Side-chain changes in a minibinder against a bdelloid DUF753 domain-containing protein

Target, a DUF753 domain-containing protein from Bdelloidea, or possibly one domain of it: MCLASASAGWCYQCDSRNPRCGMQIDQTIGIDKTPCNGQCYTYLRKNILYRGCSWEHGFMTAQTTFTAVYEKDGLWLFCDTPLCNSNAAPIMDEILLSILNNP

Starting minibinder, 82 residues: SYEEMLKKLSEEELRELEKIMRDFMRKMRKALKKLERGDPKAKDEIFFVVVEIATKAFENPELREFLAEVYKESMEFFRSLN

Backbone model:
């Protein structure tokens, strides 16, 4: 049982200016990975998708996984298993739910 | 319906919505032309255009109902490309 549920162990760390780090990471050669005692994120801002470890941006407490968060002028999604931030496309349903539930 | 949602908006809100939708349509048309030509990056570009509507919905609460519907339809369109 994982009581903390906020430690991914490892995350992809790149952004979509690298064509291999676009919507989906298909090939991992040339894609950095970072150890992470926090969560993995994807972050969409101004047509760039960023990937990394949540603690890099001050998210020191666990965020709800698979729920889109609007913060720092962009949309964040968090997950907490190793390298879980590889494919951004399936999170589109989570973004819709967040729009509808955010009064 | 879109028509009913538009009736609830002020003139200022309608002007902002028009600006958002014009920009969205311009970017989507450009991306769709790339898709038609078989550009391998077109699908990523469509994804980003669709997600941008979501950011606009968060940034403009008064337009959220309208933009959420645009997002939903666009997301469904995106999913149909697979």
């Amino acid at each position: 049982m994982c009581l903390a549920s906020a430690s991914a162990g490892w995350c992809y760390q790149c952004d979509s200016r690298n064509p291999r780090c676009g919507m989906q990471i298909d090939q991992t050669i040339g894609i950095d990975k970072t150890p992470c005692n926090g969560q993995c994120y994807t972050y969409l801002r101004k047509n760039i998708l960023y990937r990394g470890c949540s603690w890099e941006h001050g998210f020191m407490t666990a965020q709800t996984t698979f729920t889109a968060v609007y913060e720092k002028d962009g949309l964040w999604l968090f997950c907490d298993t190793p390298l879980c931030n590889s494919n951004a496309a399936p999170i589109m349903d989570e973004i819709l739910l967040s729009i509808l539930n955010n009064p | 319906s879109y028509e009913e949602m538009l009736k609830k908006l002020s003139e200022e809100e309608l002007r902002e919505l028009e600006k958002i939708m014009r920009d969205f349509m311009r970017k989507m048309r450009k991306a769709l032309k790339k898709l038609e030509r078989g550009d391998p990056k077109a699908k990523d570009e469509i994804f980003f255009v669709v997600v941008e509507i979501a950011t606009k919905a968060f940034e403009n609460p008064e337009l959220r109902e309208f933009l959420a519907e645009v997002y939903k339809e666009s997301m469904e369109f995106f999913r149909s490309l697979n």

The target site was largely hydrophobic. It comprised a helical face bearing Met92, Ile95, Leu96 and Ile99, the strand residues Leu44, Leu49, Tyr70 and Leu75, and loops carrying Met23 and Asn47. The binder met it with helix 3, including Phe47, Phe48 and Phe58, and helix 4, including Tyr71, Met75 and Phe78. All structures and binding outcomes here were predicted by computer, not measured. Each round altered the template, meaning the best design up to that point.

In round 1, A68V/K72Q on helix 4 was predicted to bind worse. Valine settled against target Ile99, which alanine had only grazed, and glutamine kept the lysine's contact with target Leu96. Elsewhere, binder Ala57 lost target Ile99, and binder Phe48 traded target Asn47 for Ser16. The added bulk may have shifted the fit, although the two changes were not separated.

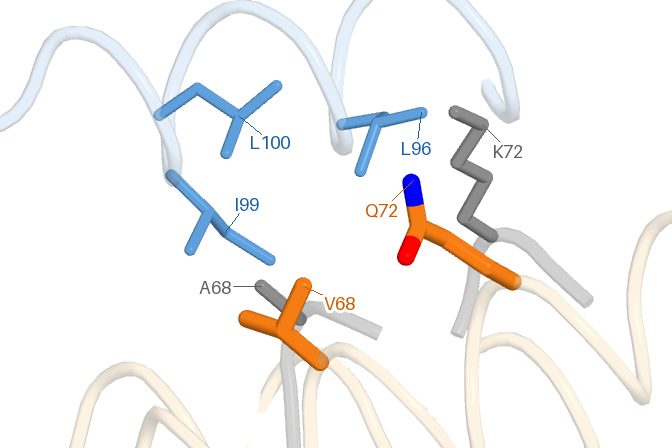
A68V/K72Q near target Leu96, Ile99 and Leu100, with old side chains gray, new ones orange and target residues blue. Each close-up shows one of several predicted models, with close polar atoms joined by dashes; a bond that most other predictions lack is treated as absent in the text.

Round 2 tried F58Y/K72R/F78Y/R79H, and the modelled interaction became much weaker, with no reliable placement of the binder. In the template, Phe58 lay among target Tyr70, Leu75 and Ile99, and binder Phe78 rested on target Met23 and Met92. Hydroxyls may be costly to bury in such nonpolar surroundings, and histidine was unlikely to preserve the salt bridge from binder Arg79 to target Asp93.

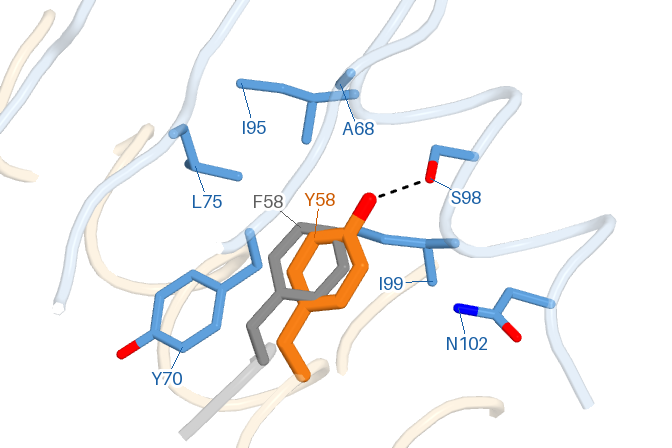
F58Y among target Tyr70, Leu75, Ser98 and Ile99.

The helix 3 pair D44Q/F48L, in round 3, was predicted to diminish binding sharply. Glutamine retained the aspartate's hydrogen bond to the target Met23 backbone and added contact with Gly22. Leucine, however, only skimmed target Leu44 and Asn47, where phenylalanine had pressed against both and against Leu49. Loss of the ring's reach seemed the likelier cause.

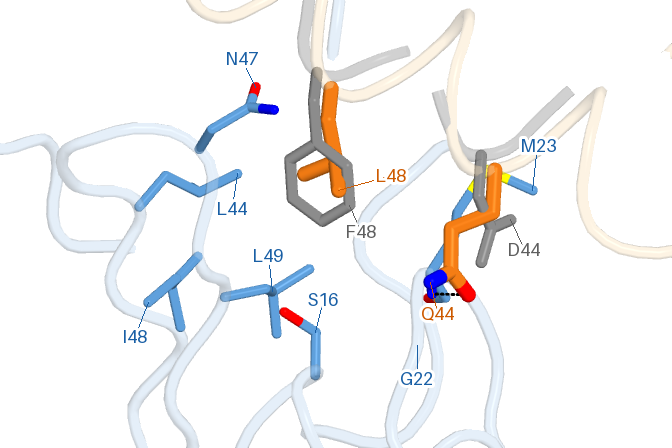
D44Q/F48L beside target Gly22, Met23, Leu44 and Asn47.

In round 4, F48Q/V51I/A54L/R79E was predicted to bind far worse, and no dependable complex emerged. It made binder position 48 polar, enlarged two helix 3 residues facing target Leu44, Leu75 and Ile95, and put an acid where arginine had paired with target Asp93. Lost packing, crowding and charge repulsion were all plausible.

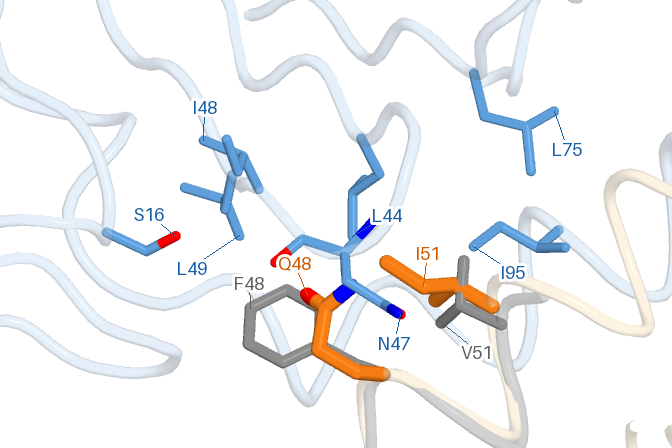
F48Q/V51I laid onto the template's pose, near target Leu44, Asn47, Leu49 and Ile95.

Round 5 combined F47L/F58M/F78T/R79H and greatly weakened the modelled interaction, leaving the binder's position uncertain. Binder Phe47 had spanned target Met23, Leu44, Ala88 and Met92, linking the loop, strand and helix portions of the site. Removing it along with two other rings probably sacrificed too much nonpolar surface.

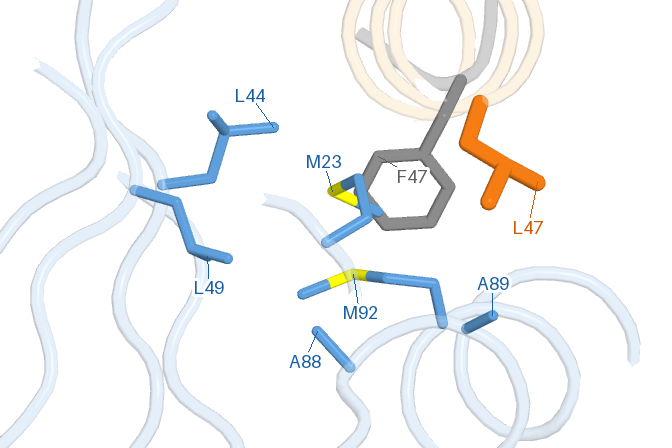
F47L amid target Met23, Leu44, Ala88 and Met92.

With A54I/A57S/R64E/R79Q in round 6, predicted binding fell steeply, and the model could not settle on a bound arrangement. Both binder alanines had sat close to target Ile99, where a bulkier or more polar group might fit poorly. The changes also removed the arginines that had bonded to the target Asn102 backbone and to Asp93. The starting design remained the template.

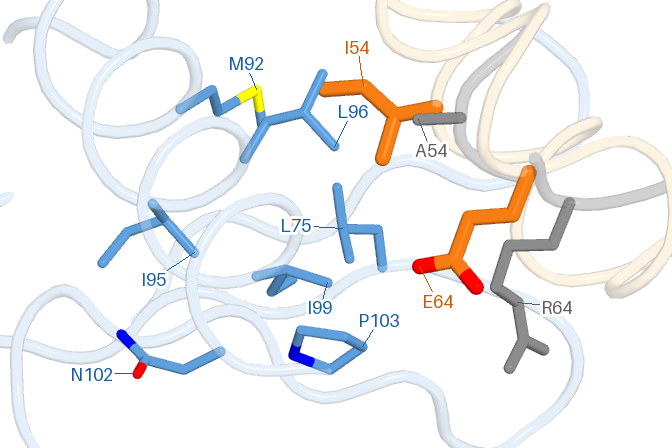
A54I/R64E near target Leu75, Ile95, Ile99 and Asn102.

Round 7 tried T55I on helix 3, which was predicted to boost binding. Threonine had hardly reached target Tyr70 and Leu75, whereas isoleucine packed against Leu75. Isoleucine keeps threonine's branched shape but replaces the hydroxyl with a longer hydrocarbon arm, which probably suited the target leucine better. The change was carried forward.

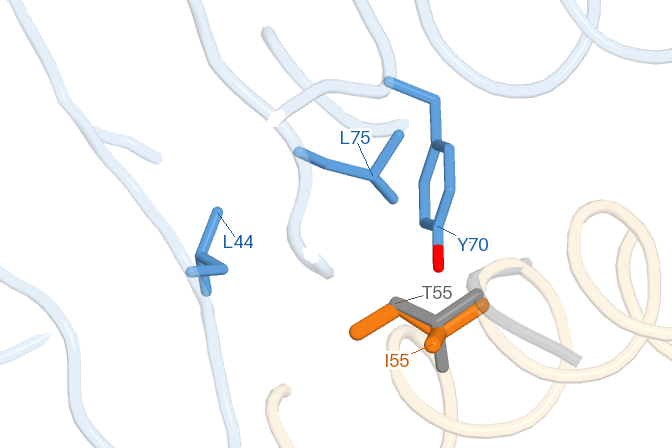
T55I beside target Leu44, Tyr70 and Leu75.

In round 8, D44E/Y71F made the modelled interaction stronger. The longer glutamate kept the hydrogen bond to the target Met23 backbone and also reached Gly22. Phenylalanine gave up the tyrosine's hydrogen bond to the target Met92 backbone but stayed against Met92, Ile95, Leu96 and Ile99, suggesting that the hydroxyl was dispensable. Among other shifts, binder Phe47 gained target Ala89, and binder Phe48 moved from target Leu44 to Ile48. Both changes entered the template, their separate contributions unknown.

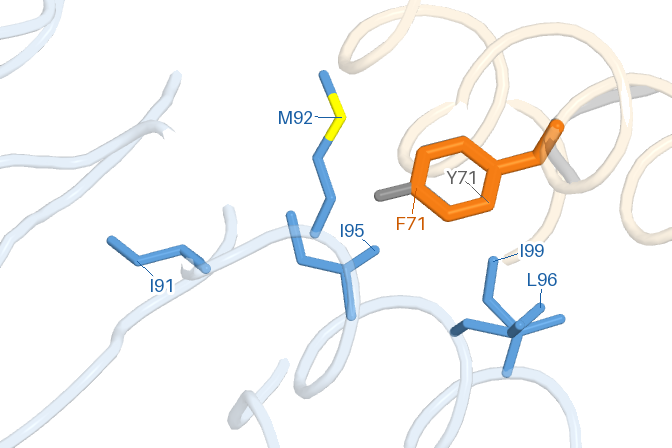
Y71F against target Met92, Ile95, Leu96 and Ile99.

The round 9 variant, F58W/E59K/M75Q/R79S, was predicted to bind much worse and could not be placed with confidence. Tryptophan may have been too large for the space among target Tyr70, Leu75 and Ile99. The other changes reversed a charge near target Tyr70, offered target Met92 a polar partner and removed the salt bridge to Asp93.

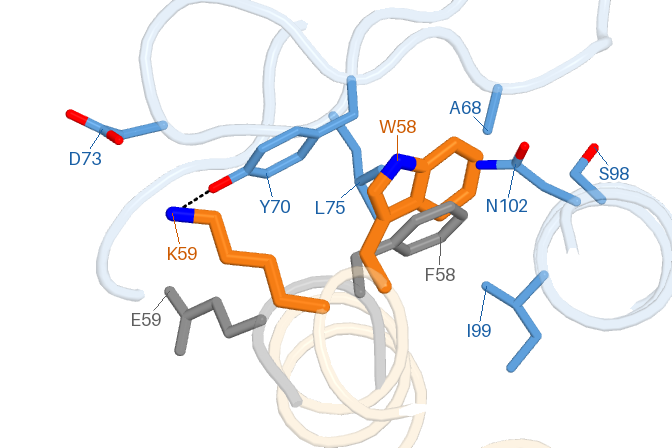
F58W/E59K near target Tyr70, Asp73, Leu75 and Ile99.

Round 10 introduced F47W/I55R/R64Y/F71Y, which greatly diminished predicted binding and gave no trustworthy structure. Tyrosine at binder position 71 had been accommodated earlier, so suspicion fell more on the others. Tryptophan might have crowded target Met23 and Met92, and arginine put a charge where isoleucine had met target Leu75.

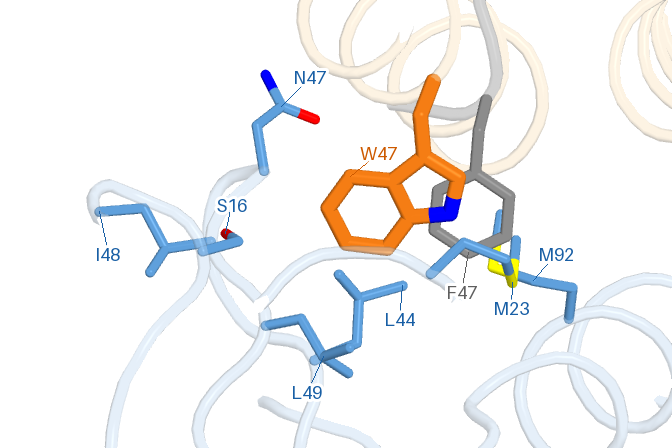
F47W among target Met23, Leu44, Leu49 and Met92.

For F48E/V51L/A68I/F78Y in round 11, the modelled interaction was far weaker and its geometry unresolved. A charged side chain replaced the ring lying on target Asn47, Ile48 and Leu49, while larger residues faced target Leu44, Ile99 and Met23. The result fitted a need for binder Phe48 without isolating it.

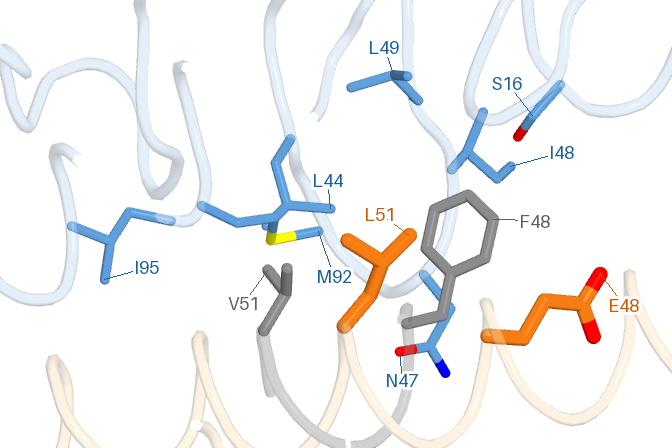
F48E/V51L near target Leu44, Asn47, Ile48 and Leu49.

Round 12 tested V50L on helix 3 and left predicted binding essentially unchanged. Leucine touched target Met92, as valine had. Binder Lys43 gained target Met23, but binder Phe47 and Phe78 lost target Ala89 and Met92, respectively, so gains and losses may have cancelled. The template kept valine.

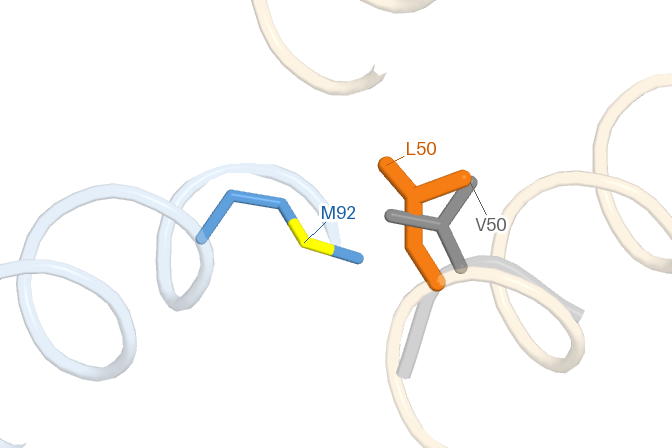
V50L beside target Met92.

In round 13, E59D/F71P was predicted to bind far worse, with no well-defined complex. Binder Glu59 had only brushed target Tyr70 in this template, whereas binder Phe71 had covered the target helix from Met92 to Ile99. Proline was the likelier cause, since it removed that ring and lacks the backbone hydrogen needed for regular bonding within helix 4.

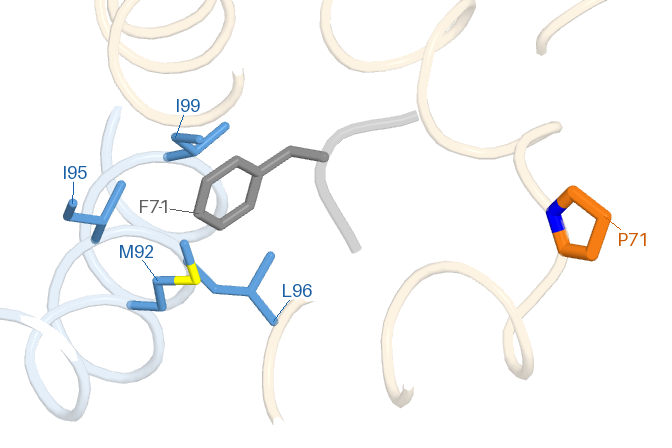
F71P laid onto the template's pose, facing target Met92, Ile95, Leu96 and Ile99.

The helix 4 pair M75I/R79N, in round 14, was predicted to bind better. Isoleucine kept the methionine's contact with target Met92 and added Leu96. Asparagine lost the salt bridge to target Asp93 and found no lasting partner, while binder Glu59 gained a hydrogen bond to target Tyr70. These gains may have outweighed the lost ion pair, though neither change was tested alone. Both were carried forward.

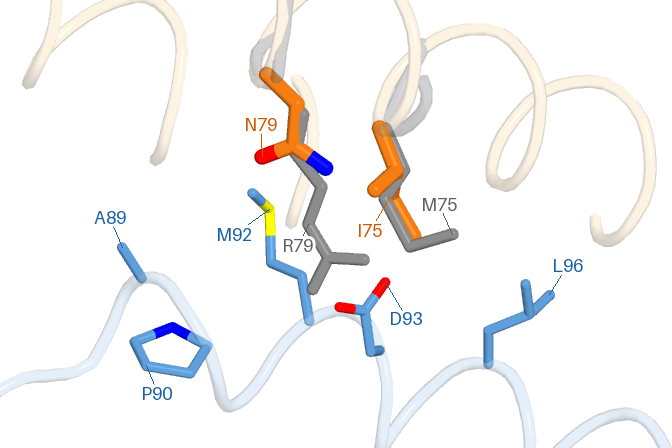
M75I/R79N near target Met92, Asp93 and Leu96.

Round 15 applied F48Y/F58E/A68S/I75V, and the modelled interaction weakened greatly. Tyrosine lay on target Leu44 instead of Asn47, Ile48 and Leu49. Glutamate held only target Tyr70, giving up Leu75, Ser98 and Ile99, and the shorter valine no longer reached target Leu96. New contacts, including serine against target Ile99, apparently could not offset so much lost hydrophobic packing.

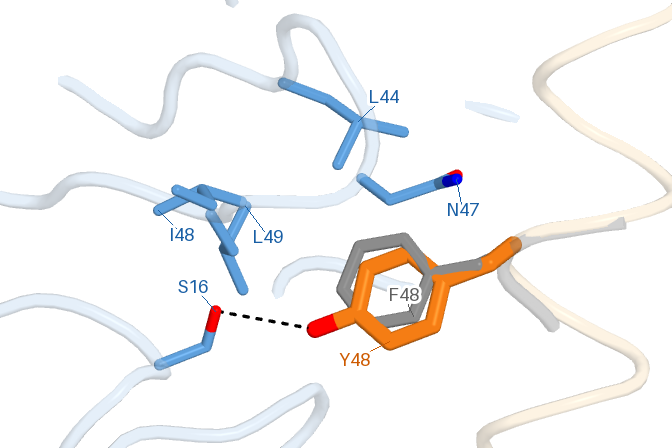
F48Y beside target Leu44, Asn47, Ile48 and Leu49.

In round 16, V50L was tried on the newer template and was predicted to bind about equally well. Leucine again met target Met92, while binder Val51 lost its contact with that methionine. Binder Lys43 reached target Met23 and binder Asn79 bonded to target Asp93, with no evident net benefit. The template stayed as it was.

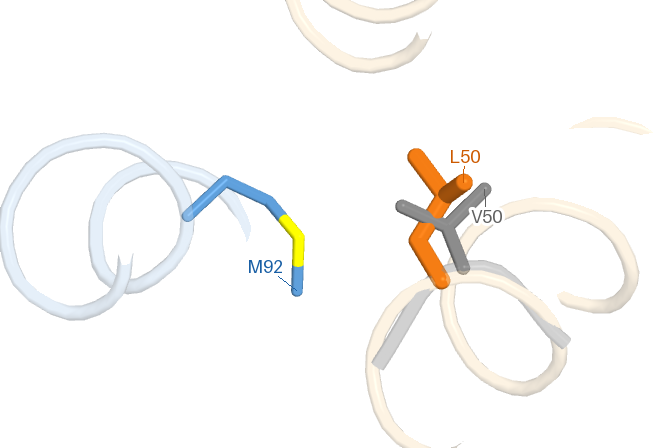
V50L facing target Met92.

Round 17 paired F48I/I55V and was predicted to diminish binding substantially. Valine still contacted target Leu75, but the new isoleucine retained only target Asn47, losing the neighboring strand residues, and binder Phe47 came away from target Leu44. As with leucine earlier, hydrophobicity alone seemed a poor substitute for the broad ring at binder position 48.

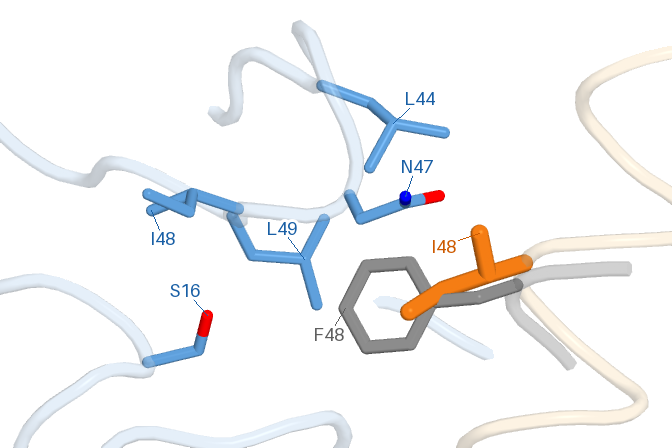
F48I near target Leu44, Asn47, Ile48 and Leu49.

With V50L/E52D/E59Q/S74G in round 18, the modelled interaction grew stronger, and all four changes joined the template. Leucine stayed on target Met92, and glutamine preserved the hydrogen bond to target Tyr70 without a charge. Binder positions 52 and 74 had no persistent target contact before or after. The contacts did not explain the gain, but V50L alone had been neutral, which suggested a role for at least one other change.

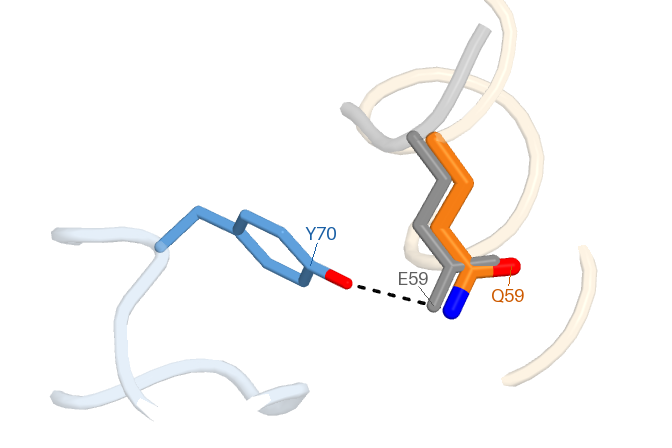
E59Q beside target Tyr70.

In round 19, E44R/R64P was predicted to bind much worse. Arginine lost the glutamate's hydrogen bond to the target Met23 backbone and scarcely touched that loop. Proline could not reproduce the bonds from binder Arg64 to the backbone of target Asn102 and Pro103, and it only grazed Ile99. Binder Phe78 also lost target Ala89 and Met92, suggesting that the loosening spread into the hydrophobic center.

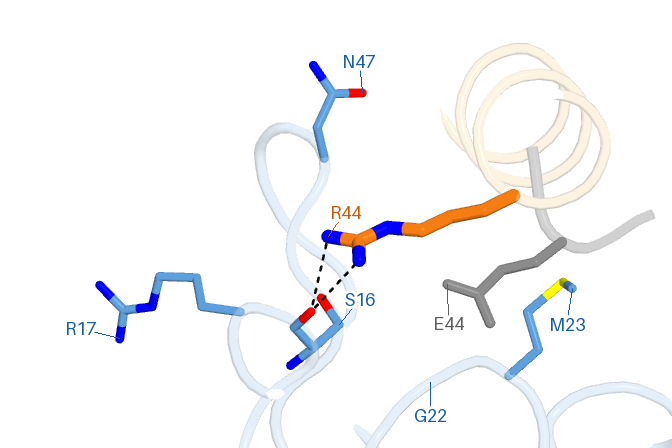
E44R near target Ser16, Gly22 and Met23.

The best design overall came from round 18. It carried D44E/V50L/E52D/T55I/E59Q/Y71F/S74G/M75I/R79N and was predicted to bind far better than the start, with a confidently modelled interface.

Final sequence: SYEEMLKKLSEEELRELEKIMRDFMRKMRKALKKLERGDPKAKEEIFFVLVDIAIKAFQNPELREFLAEVFKEGIEFFNSLN

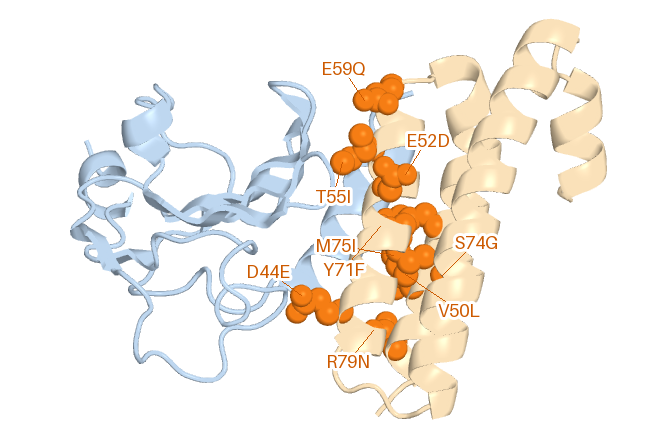
The final complex, with the target pale blue, the binder pale orange and side chains that differ from the start as orange spheres.

For this target, the predictions favored a binder built around phenylalanines: Phe47 and Phe78 against target Met23 and Met92, Phe48 along target Asn47 to Leu49, Phe58 among target Tyr70, Leu75 and Ile99, and Phe71 on the target helix. Around these rings they favored isoleucine at binder positions 55 and 75, reaching target Leu75 and Leu96, and accepted valine or leucine at position 50. The preferred polar residues were hydrogen-bonding partners at the edges: binder Glu44 for the target Met23 backbone, Gln59 for target Tyr70, and Arg64 for the target's C-terminal backbone. The salt bridge to target Asp93 was dispensable.

The predictions disfavored variants that replaced binder Phe47, Phe48, Phe58 or Phe78, even with other aromatics, as well as those that enlarged binder Val51, Ala54 or Ala68, put charge against the hydrophobic surface, or introduced proline into helix 4. Because those changes always came in combinations, the evidence against any one of them remained indirect.